# Side-chain swaps in a nanobody against acylphosphatase

The starting design is a 117-residue nanobody that the model cannot place on its target with any confidence. That target is an acylphosphatase from Eubacteriales.

Target sequence: MVIRKHYYVDGRVQGVGFRYRAYYVAQNYGLTGYAINLDDGRVELEVQGEQALVDSFLDKVEEGHFIRIDSFEARSMPVNPDDNQFYID

Starting nanobody: QVQLQESGGGLVQPGGSLRLSCAASGSFSSRFPMGWYRQAPGKQRELVAAIDPFGDTDYADSVKGRFTISRDNAKNTVYLQMNSLKPEDTAVYYCTAYNFYSDEDYWGQGTQVTVSS

Backbone model:
């Protein structure tokens, strides 16, 4: 089942390769969406794809050497069938 | 194979400054995040500063405002400018990088920084 989730992620998540790690995991899992740094120190991301892979996404990202997720807010989103890439900014 | 070579450590008086350098060689990519960890005797290794390929940085609370990390992607080198040094900054400082393509950590051998009167 394809799902889409929106996250705000807090912790040691900026300047630590989070967005690059997220991109790499998304490519390997076949997920689409985005990751961007927010001015308040959090990362905003959306991930879309197979439910099991979306549900494991943040745990896999946190395996990155410098990354520590302290907390996150999650929200379900409508699937966008036209979304075909995972981008970072 | 990636090699990280630290330099710039040494003995300095409180209030002094040091600049650490770490040059990466081998199969290194400028897309790898880099940073510095430190370990004082009897303590766990802690993150000091990190910088990603976009130039975004993170610092331990204990060094904010005193330490500055920067990188020169053309030279595959990361720097740590350490100002207003305190005795509690005494530690072995390790340069590190992360290859998110292969999920590999790279560590330098460490350079000693000693802040003492």
């Amino acid at each position: 089942m394809v799902i889409r989730k929106h996250y705000y992620v807090d912790g040691r998540v900026q300047g630590v390769g989070f967005r690059y790690r997220a991109y790499y995991v998304a490519q390997n899992y076949g997920l689409t969406g985005y990751a961007i740094n927010l001015d308040d120190g959090r990362v905003e991301l959306e991930v879309q794809g197979e439910q099991a892979l979306v549900d494991s996404f943040l745990d896999k990202v946190e395996e990155g050497h410098f990354i520590r997720i302290d907390s996150f807010e999650a929200r379900s989103m409508p699937v966008n069938p036209d979304d075909n890439q995972f981008y970072i900014d | 194979q990636v090699q990280l070579q630290e330099s710039g450590g040494g003995l300095v008086q409180p209030g002094g400054s040091l600049r650490l350098s770490c040059a990466a060689s081998g199969s290194f990519s400028s897309r790898f995040p880099m940073g510095w960890y430190r370990q004082a005797p009897g303590k766990q290794r802690e993150l000091v500063a990190a910088i990603d390929p976009f130039g975004d940085t993170d610092y331990a609370d204990s060094v904010k405002g005193r330490f500055t990390i920067s990188r020169d992607n053309a030279k595959n080198t990361v720097y740590l400018q350490m100002n207003s040094l305190k005795p509690e900054d005494t530690a072995v400082y390790y340069c590190t990088a992360y290859n998110f393509y292969s999920d590999e950590d790279y560590w330098g051998q460490g350079t000693q920084v000693t802040v003492s009167s």

All structures and binding effects here are computed, not measured. Residues are numbered sequentially along each chain, not by an antibody scheme. Each step makes swaps in the parent sequence, the best nanobody so far.

## 1. Pro33Tyr/Thr96Val

After Pro33Tyr/Thr96Val, in CDR1 and CDR3 respectively, the binder is predicted to bind more loosely. Neither version has a reliable pose, so contacts cannot explain the decline. The starting design remains the parent.

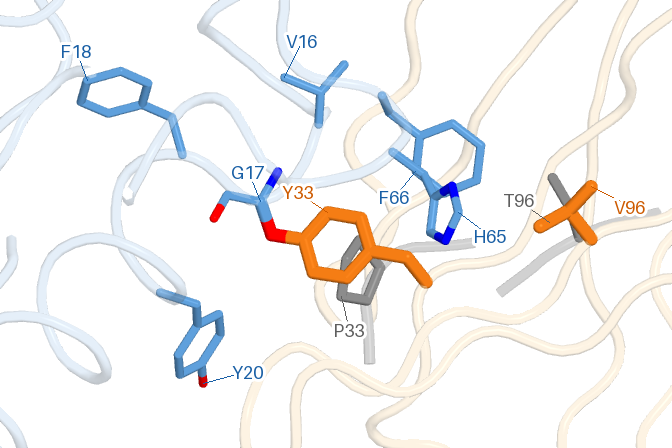
Pro33Tyr/Thr96Val near target Val16, Tyr20, His65 and Phe66, with old side chains gray, new ones orange and target residues blue. Only one of the repeated predictions is pictured each time, with dashes for its possible hydrogen bonds; the discussion ignores those that don't recur across predictions.

## 2. Tyr98Asn

Against the target, the Tyr98Asn variant is predicted to perform better than the parent. A credible pose emerges, with Asn98 in CDR3 resting against the target's His65 and Phe66 loop. Without an earlier pose to compare, the reason is uncertain. The swap is kept.

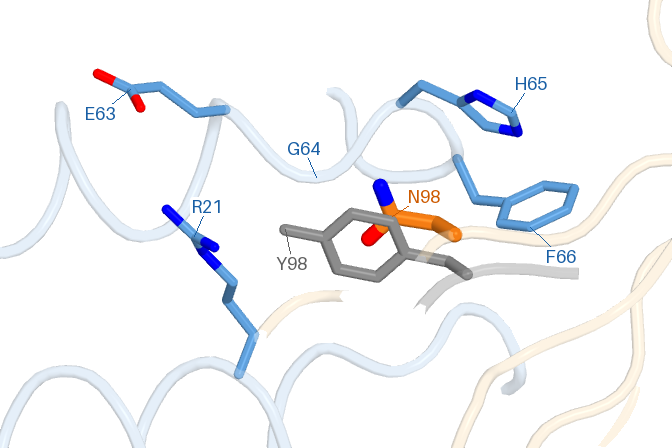
Tyr98Asn beside target Arg21, His65 and Phe66.

## 3. Thr96His

The binder bearing Thr96His is expected to engage the target much less tightly. Thr96 hydrogen-bonds to target His65 and packs against Phe66, whereas the variant has no dependable pose. Histidine probably cannot reproduce the fit of threonine's small, hydroxyl-bearing side chain. Thr96 stays.

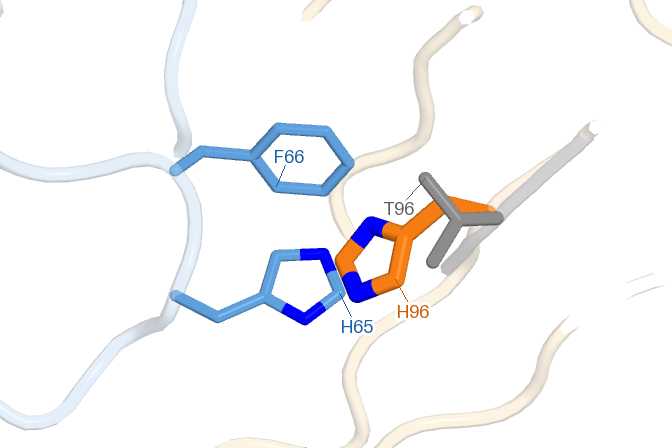
Thr96His laid onto the earlier design's pose, with target His65 and Phe66.

## 4. Asp52Tyr/Asp105Ile

Introduced into the parent, Asp52Tyr/Asp105Ile severely impairs predicted binding. Asp52 in CDR2 forms a salt bridge with target Arg19 and a backbone hydrogen bond with Gly15, while Asp105 in CDR3 hydrogen-bonds to target His65. With both carboxylates gone, the model cannot settle on a pose. Either loss could be responsible, and both swaps are dropped.

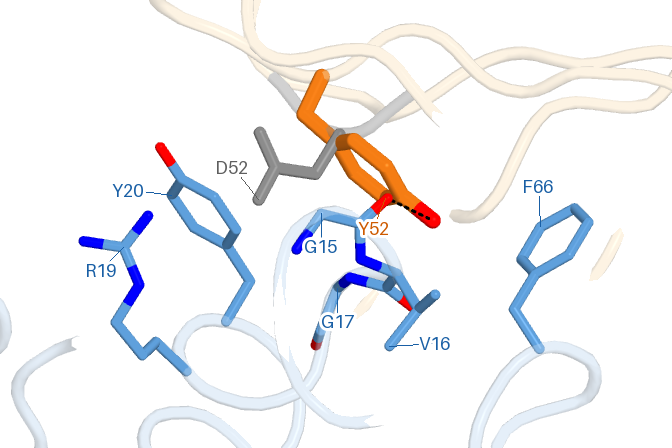
Asp52Tyr near target Gly15, Arg19 and Tyr20.

## 5. Pro33Thr/Phe54Ser

Per the model, Pro33Thr/Phe54Ser probably boosts affinity. Thr33 keeps proline's packing on target Val16 and Phe66, though not Gly17. In CDR2, Ser54 trades phenylalanine's contacts with target Arg19, Tyr20, Ile88 and Asp89 for a hydrogen bond to Arg19.

Binder Asp58 now reaches target Val16, while binder Asp52 and Phe100 lose backbone hydrogen bonds. A small polar residue may suit the charged Arg19 better than a ring does, but the swaps' effects cannot be separated. Both are carried forward.

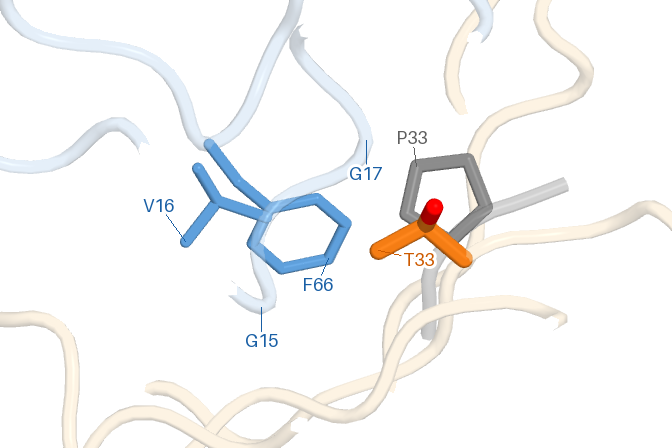
Pro33Thr against target Val16, Gly17 and Phe66.

## 6. Met34Tyr/Asp52Ala

In terms of predicted binding, Met34Tyr/Asp52Ala is a long way backward, and the pose becomes unreliable. Met34 in CDR1 only grazes target Phe66, but this position usually faces the nanobody's core, which tyrosine could disturb. Alanine removes Asp52's salt bridge to target Arg19. That bridge looks valuable, although Asp52 has again not changed alone. The parent stands.

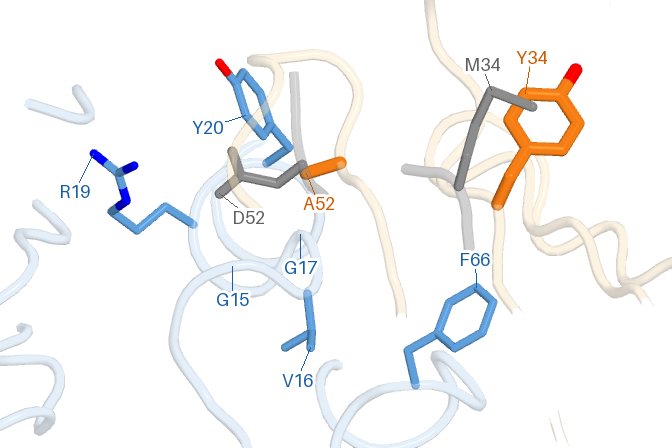
Met34Tyr/Asp52Ala near target Gly15, Arg19 and Phe66.

## 7. Ala50Trp/Thr96Phe

After Ala50Trp/Thr96Phe, the binder is expected to bind far more loosely. Ala50 in CDR2 and Thr96 both lie against target Phe66. Large rings there plausibly crowd it out, and phenylalanine cannot make threonine's hydrogen bond to target His65. No trustworthy pose remains, and the pair is discarded.

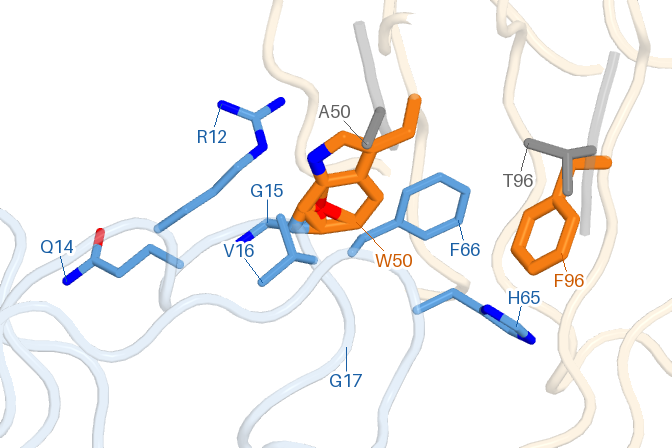
Ala50Trp/Thr96Phe around target Val16, His65 and Phe66.

## 8. Phe100Pro/Tyr101Val

The Phe100Pro/Tyr101Val variant performs far better than the parent in the prediction. These CDR3 residues face a target helix. Phe100 packs on its Tyr20 and Arg21, whereas Pro100 packs on Tyr20 and Tyr24 and makes a backbone hydrogen bond to Arg21. Val101 still touches target Tyr24, without the earlier backbone hydrogen bond.

Proline may stiffen the loop in a useful shape, and smaller side chains may sit more snugly on the helix. The pair is adopted, even though binder Asp103 loses its salt bridge to target Lys60.

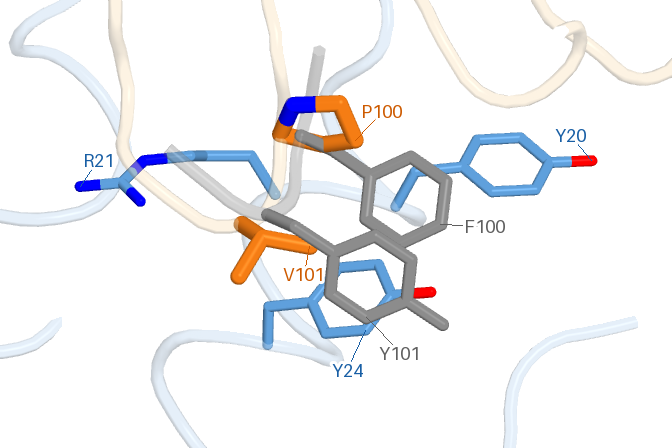
Phe100Pro/Tyr101Val facing target Tyr20, Arg21 and Tyr24.

## 9. Thr33Leu/Val101Thr

With Thr33Leu/Val101Thr, the binder is predicted to engage the target far less tightly. Both positions keep their partners: target Val16 and Phe66 for Leu33, and Tyr24 for Thr101. Elsewhere, binder Tyr37 and Thr96 lose hydrogen bonds to target Arg12 and His65 respectively, and Ala50 leaves Phe66. The longer leucine may nudge the surfaces apart, though the added polarity at 101 could also cost. Neither swap is kept.

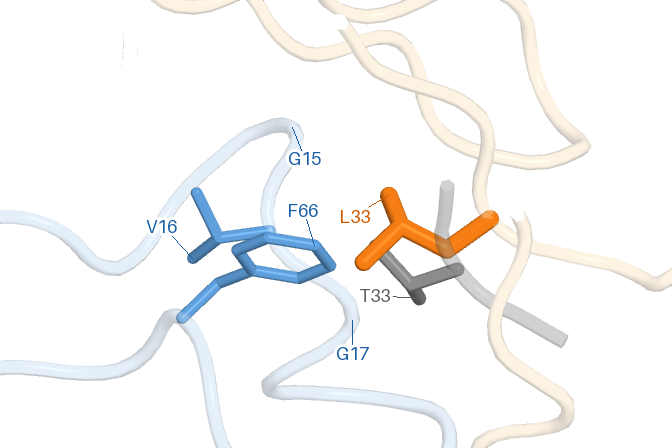
Thr33Leu beside target Val16 and Phe66.

## 10. Asp105Glu

Made in the parent, the Asp105Glu swap impairs computed binding. Glutamate retains the charge, the packing and the hydrogen bond to target His65, so its own contacts do not explain the result. A wider shift may: binder Asn98 gains contact with His65, but Thr96 stops packing there and framework Tyr37 loses its bond to target Arg12. Asp105 stays.

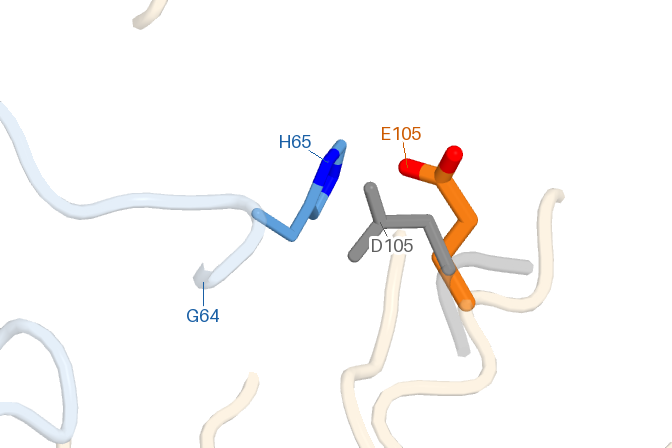
Asp105Glu next to target Gly64 and His65.

## 11. Ser54Gly/Asn98Tyr

The model suggests that Ser54Gly/Asn98Tyr raises affinity. Gly54 gives up serine's hydrogen bond to target Arg19 but keeps a backbone bond to Tyr20. Where Asn98 packs only on target Phe66, Tyr98 spreads across Arg21, Gly64, His65 and Phe66 and hydrogen-bonds to Arg21. Binder Asp105 loses its bond to target His65.

This reverses step 2, perhaps because the remodelled CDR3 now accommodates the ring, although Gly54 may contribute. A residue's value can depend on its neighbours. Both swaps join the parent.

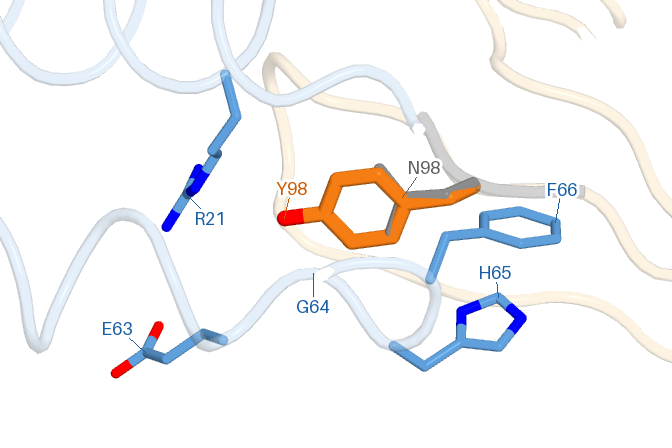
Asn98Tyr among target Arg21, Gly64, His65 and Phe66.

## 12. Arg31Ile/Asp58Asn

For predicted binding, Arg31Ile/Asp58Asn is an improvement over the parent. In CDR1, Arg31 hardly reaches target Tyr24, whereas nonpolar Ile31 packs against it. In CDR2, Asp58 touches only target Val16, while Asn58 adds Arg12, Gly15 and a hydrogen bond to the Gln14 backbone. Unlike a carboxylate, an amide can donate a hydrogen bond, which may suit this loop. Both swaps are retained.

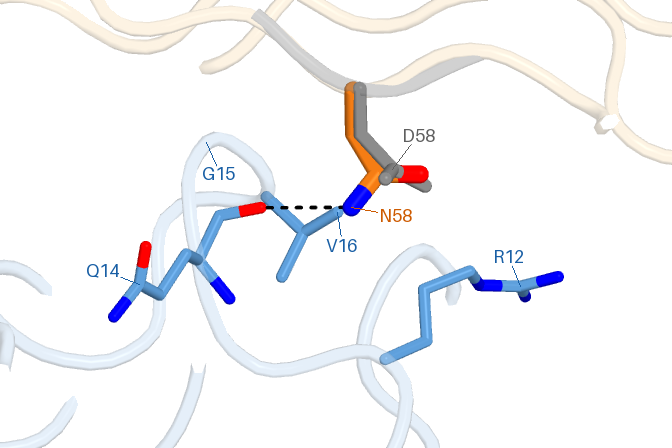
Asp58Asn beside target Arg12, Gln14, Gly15 and Val16.

## 13. Thr96Gln/Asp105Glu

After Thr96Gln/Asp105Glu, the modelled binder holds on much more loosely. Gln96 packs on target His65 and Phe66 but lacks threonine's hydrogen bond to His65. Glu105 gains such a bond, while binder Tyr37 again loses its bond to target Arg12. Glu105 is already unfavorable alone in step 10, so Gln96 cannot take all the blame. The parent is unchanged.

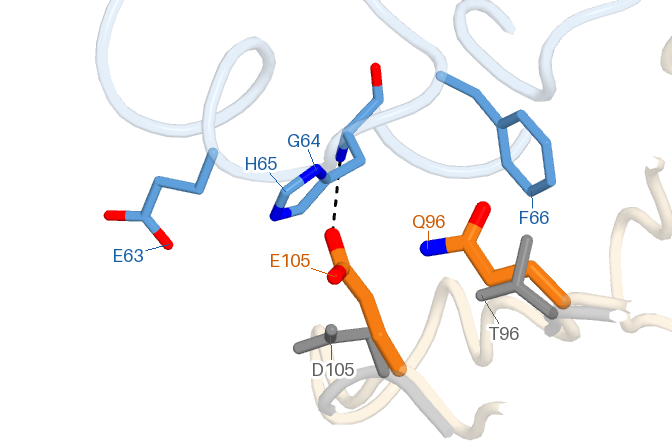
Thr96Gln/Asp105Glu around target His65 and Phe66.

## 14. Asp103Asn/Asp105His

Against the target, the Asp103Asn/Asp105His variant is predicted to perform on par with the parent. Asn103 in CDR3 replaces a like-charge encounter with target Glu63 by a hydrogen bond, and His105 packs on target His65 as aspartate does. Binder Tyr37, however, loses its bond to the His65 backbone. Gains and losses may cancel, and the parent is retained.

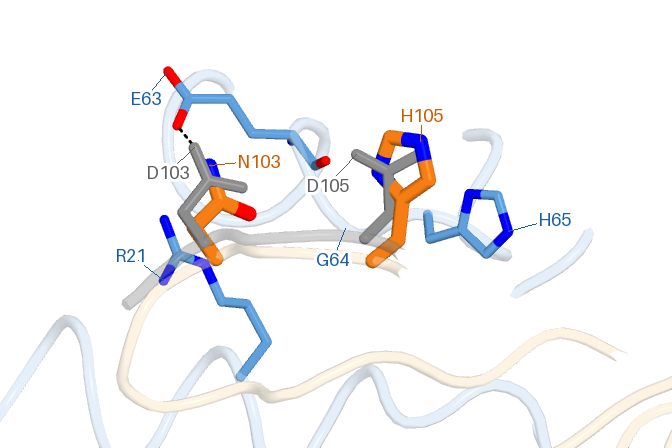
Asp103Asn/Asp105His near target Arg21, Glu63 and His65.

## 15. Asn58Asp/Pro100Phe

The binder bearing Asn58Asp/Pro100Phe is expected to engage the target much less tightly. Asp58 keeps only target Val16, forfeiting Arg12, Gly15 and the Gln14 backbone bond. Phe100 retains proline's contacts and adds target Tyr20, but binder Ile31 slips off Tyr24 and Tyr37 off Phe66. These reversals agree with steps 8 and 12 without showing which position matters more. Both are rejected.

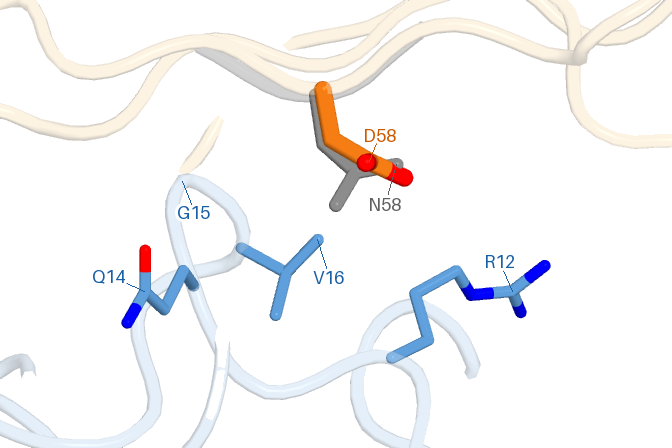
Asn58Asp beside target Arg12, Gln14, Gly15 and Val16.

## 16. Thr33Ala/Asp56Asn

Placed in the parent, Thr33Ala/Asp56Asn sharply weakens predicted binding. Ala33 still meets target Phe66 but no longer reaches Val16 or Gly17. Asp56 in CDR2 forms a salt bridge with target Arg19 and a hydrogen bond to Asn37, and neutral Asn56 merely brushes them. Binder Thr96 also loses its bond to target His65. Lost packing and lost charge could each contribute, and neither swap is kept.

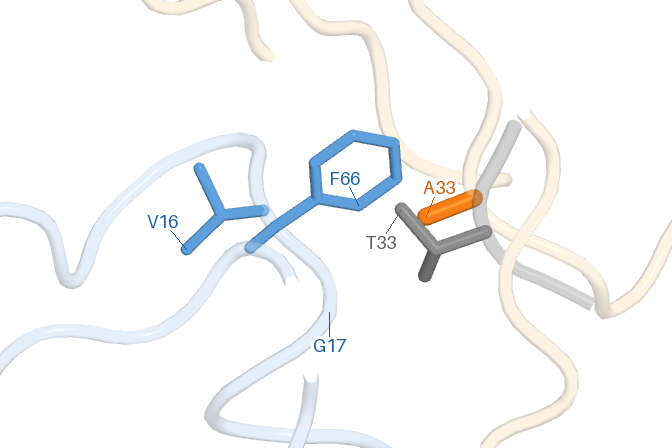
Thr33Ala facing target Val16, Gly17 and Phe66.

## What this target wants from a binder

The best design comes from step 12. It carries Arg31Ile/Pro33Thr/Phe54Gly/Asp58Asn/Phe100Pro/Tyr101Val, has a confident pose, and is predicted to bind far better than the start.

Final nanobody: QVQLQESGGGLVQPGGSLRLSCAASGSFSSIFTMGWYRQAPGKQRELVAAIDPGGDTNYADSVKGRFTISRDNAKNTVYLQMNSLKPEDTAVYYCTAYNPVSDEDYWGQGTQVTVSS

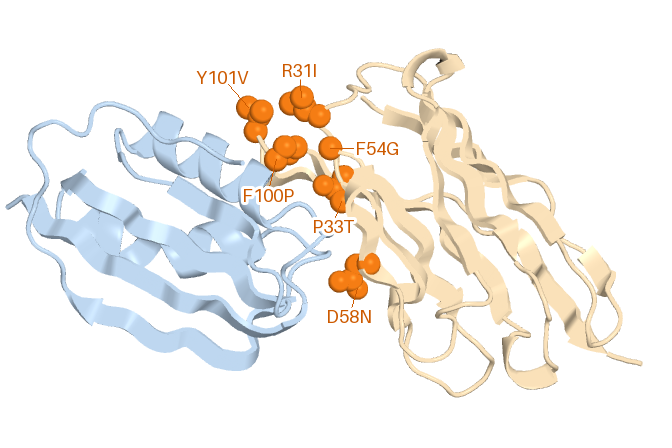
The final complex, with the target pale blue, the binder pale orange and side chains that differ from the start as orange spheres.

Around target His65 and Phe66, the predictions favor compact binder residues, Thr33, Ala50 and the hydrogen-bonding Thr96, framed by Tyr98 and framework Tyr37, Leu47 and Trp107. Tyr37 also hydrogen-bonds to target Arg12, a link missing in several poorer variants.

At target Arg19, they favor negative charge from binder Asp52 and Asp56, with a small residue at 54. Binder position 58 appears to prefer a neutral amide facing the target's Gln14 backbone. On the helix bearing target Arg21 and Tyr24, the favored binder residues are nonpolar and modest in size: Ile31, Pro100 and Val101.

The predictions argue against enlarging binder positions 33, 50 or 96, shrinking 33 to alanine, removing the charge at 52 or 56, and placing glutamate at 105. Most of these preferences come from paired swaps, so individual assignments remain inferences.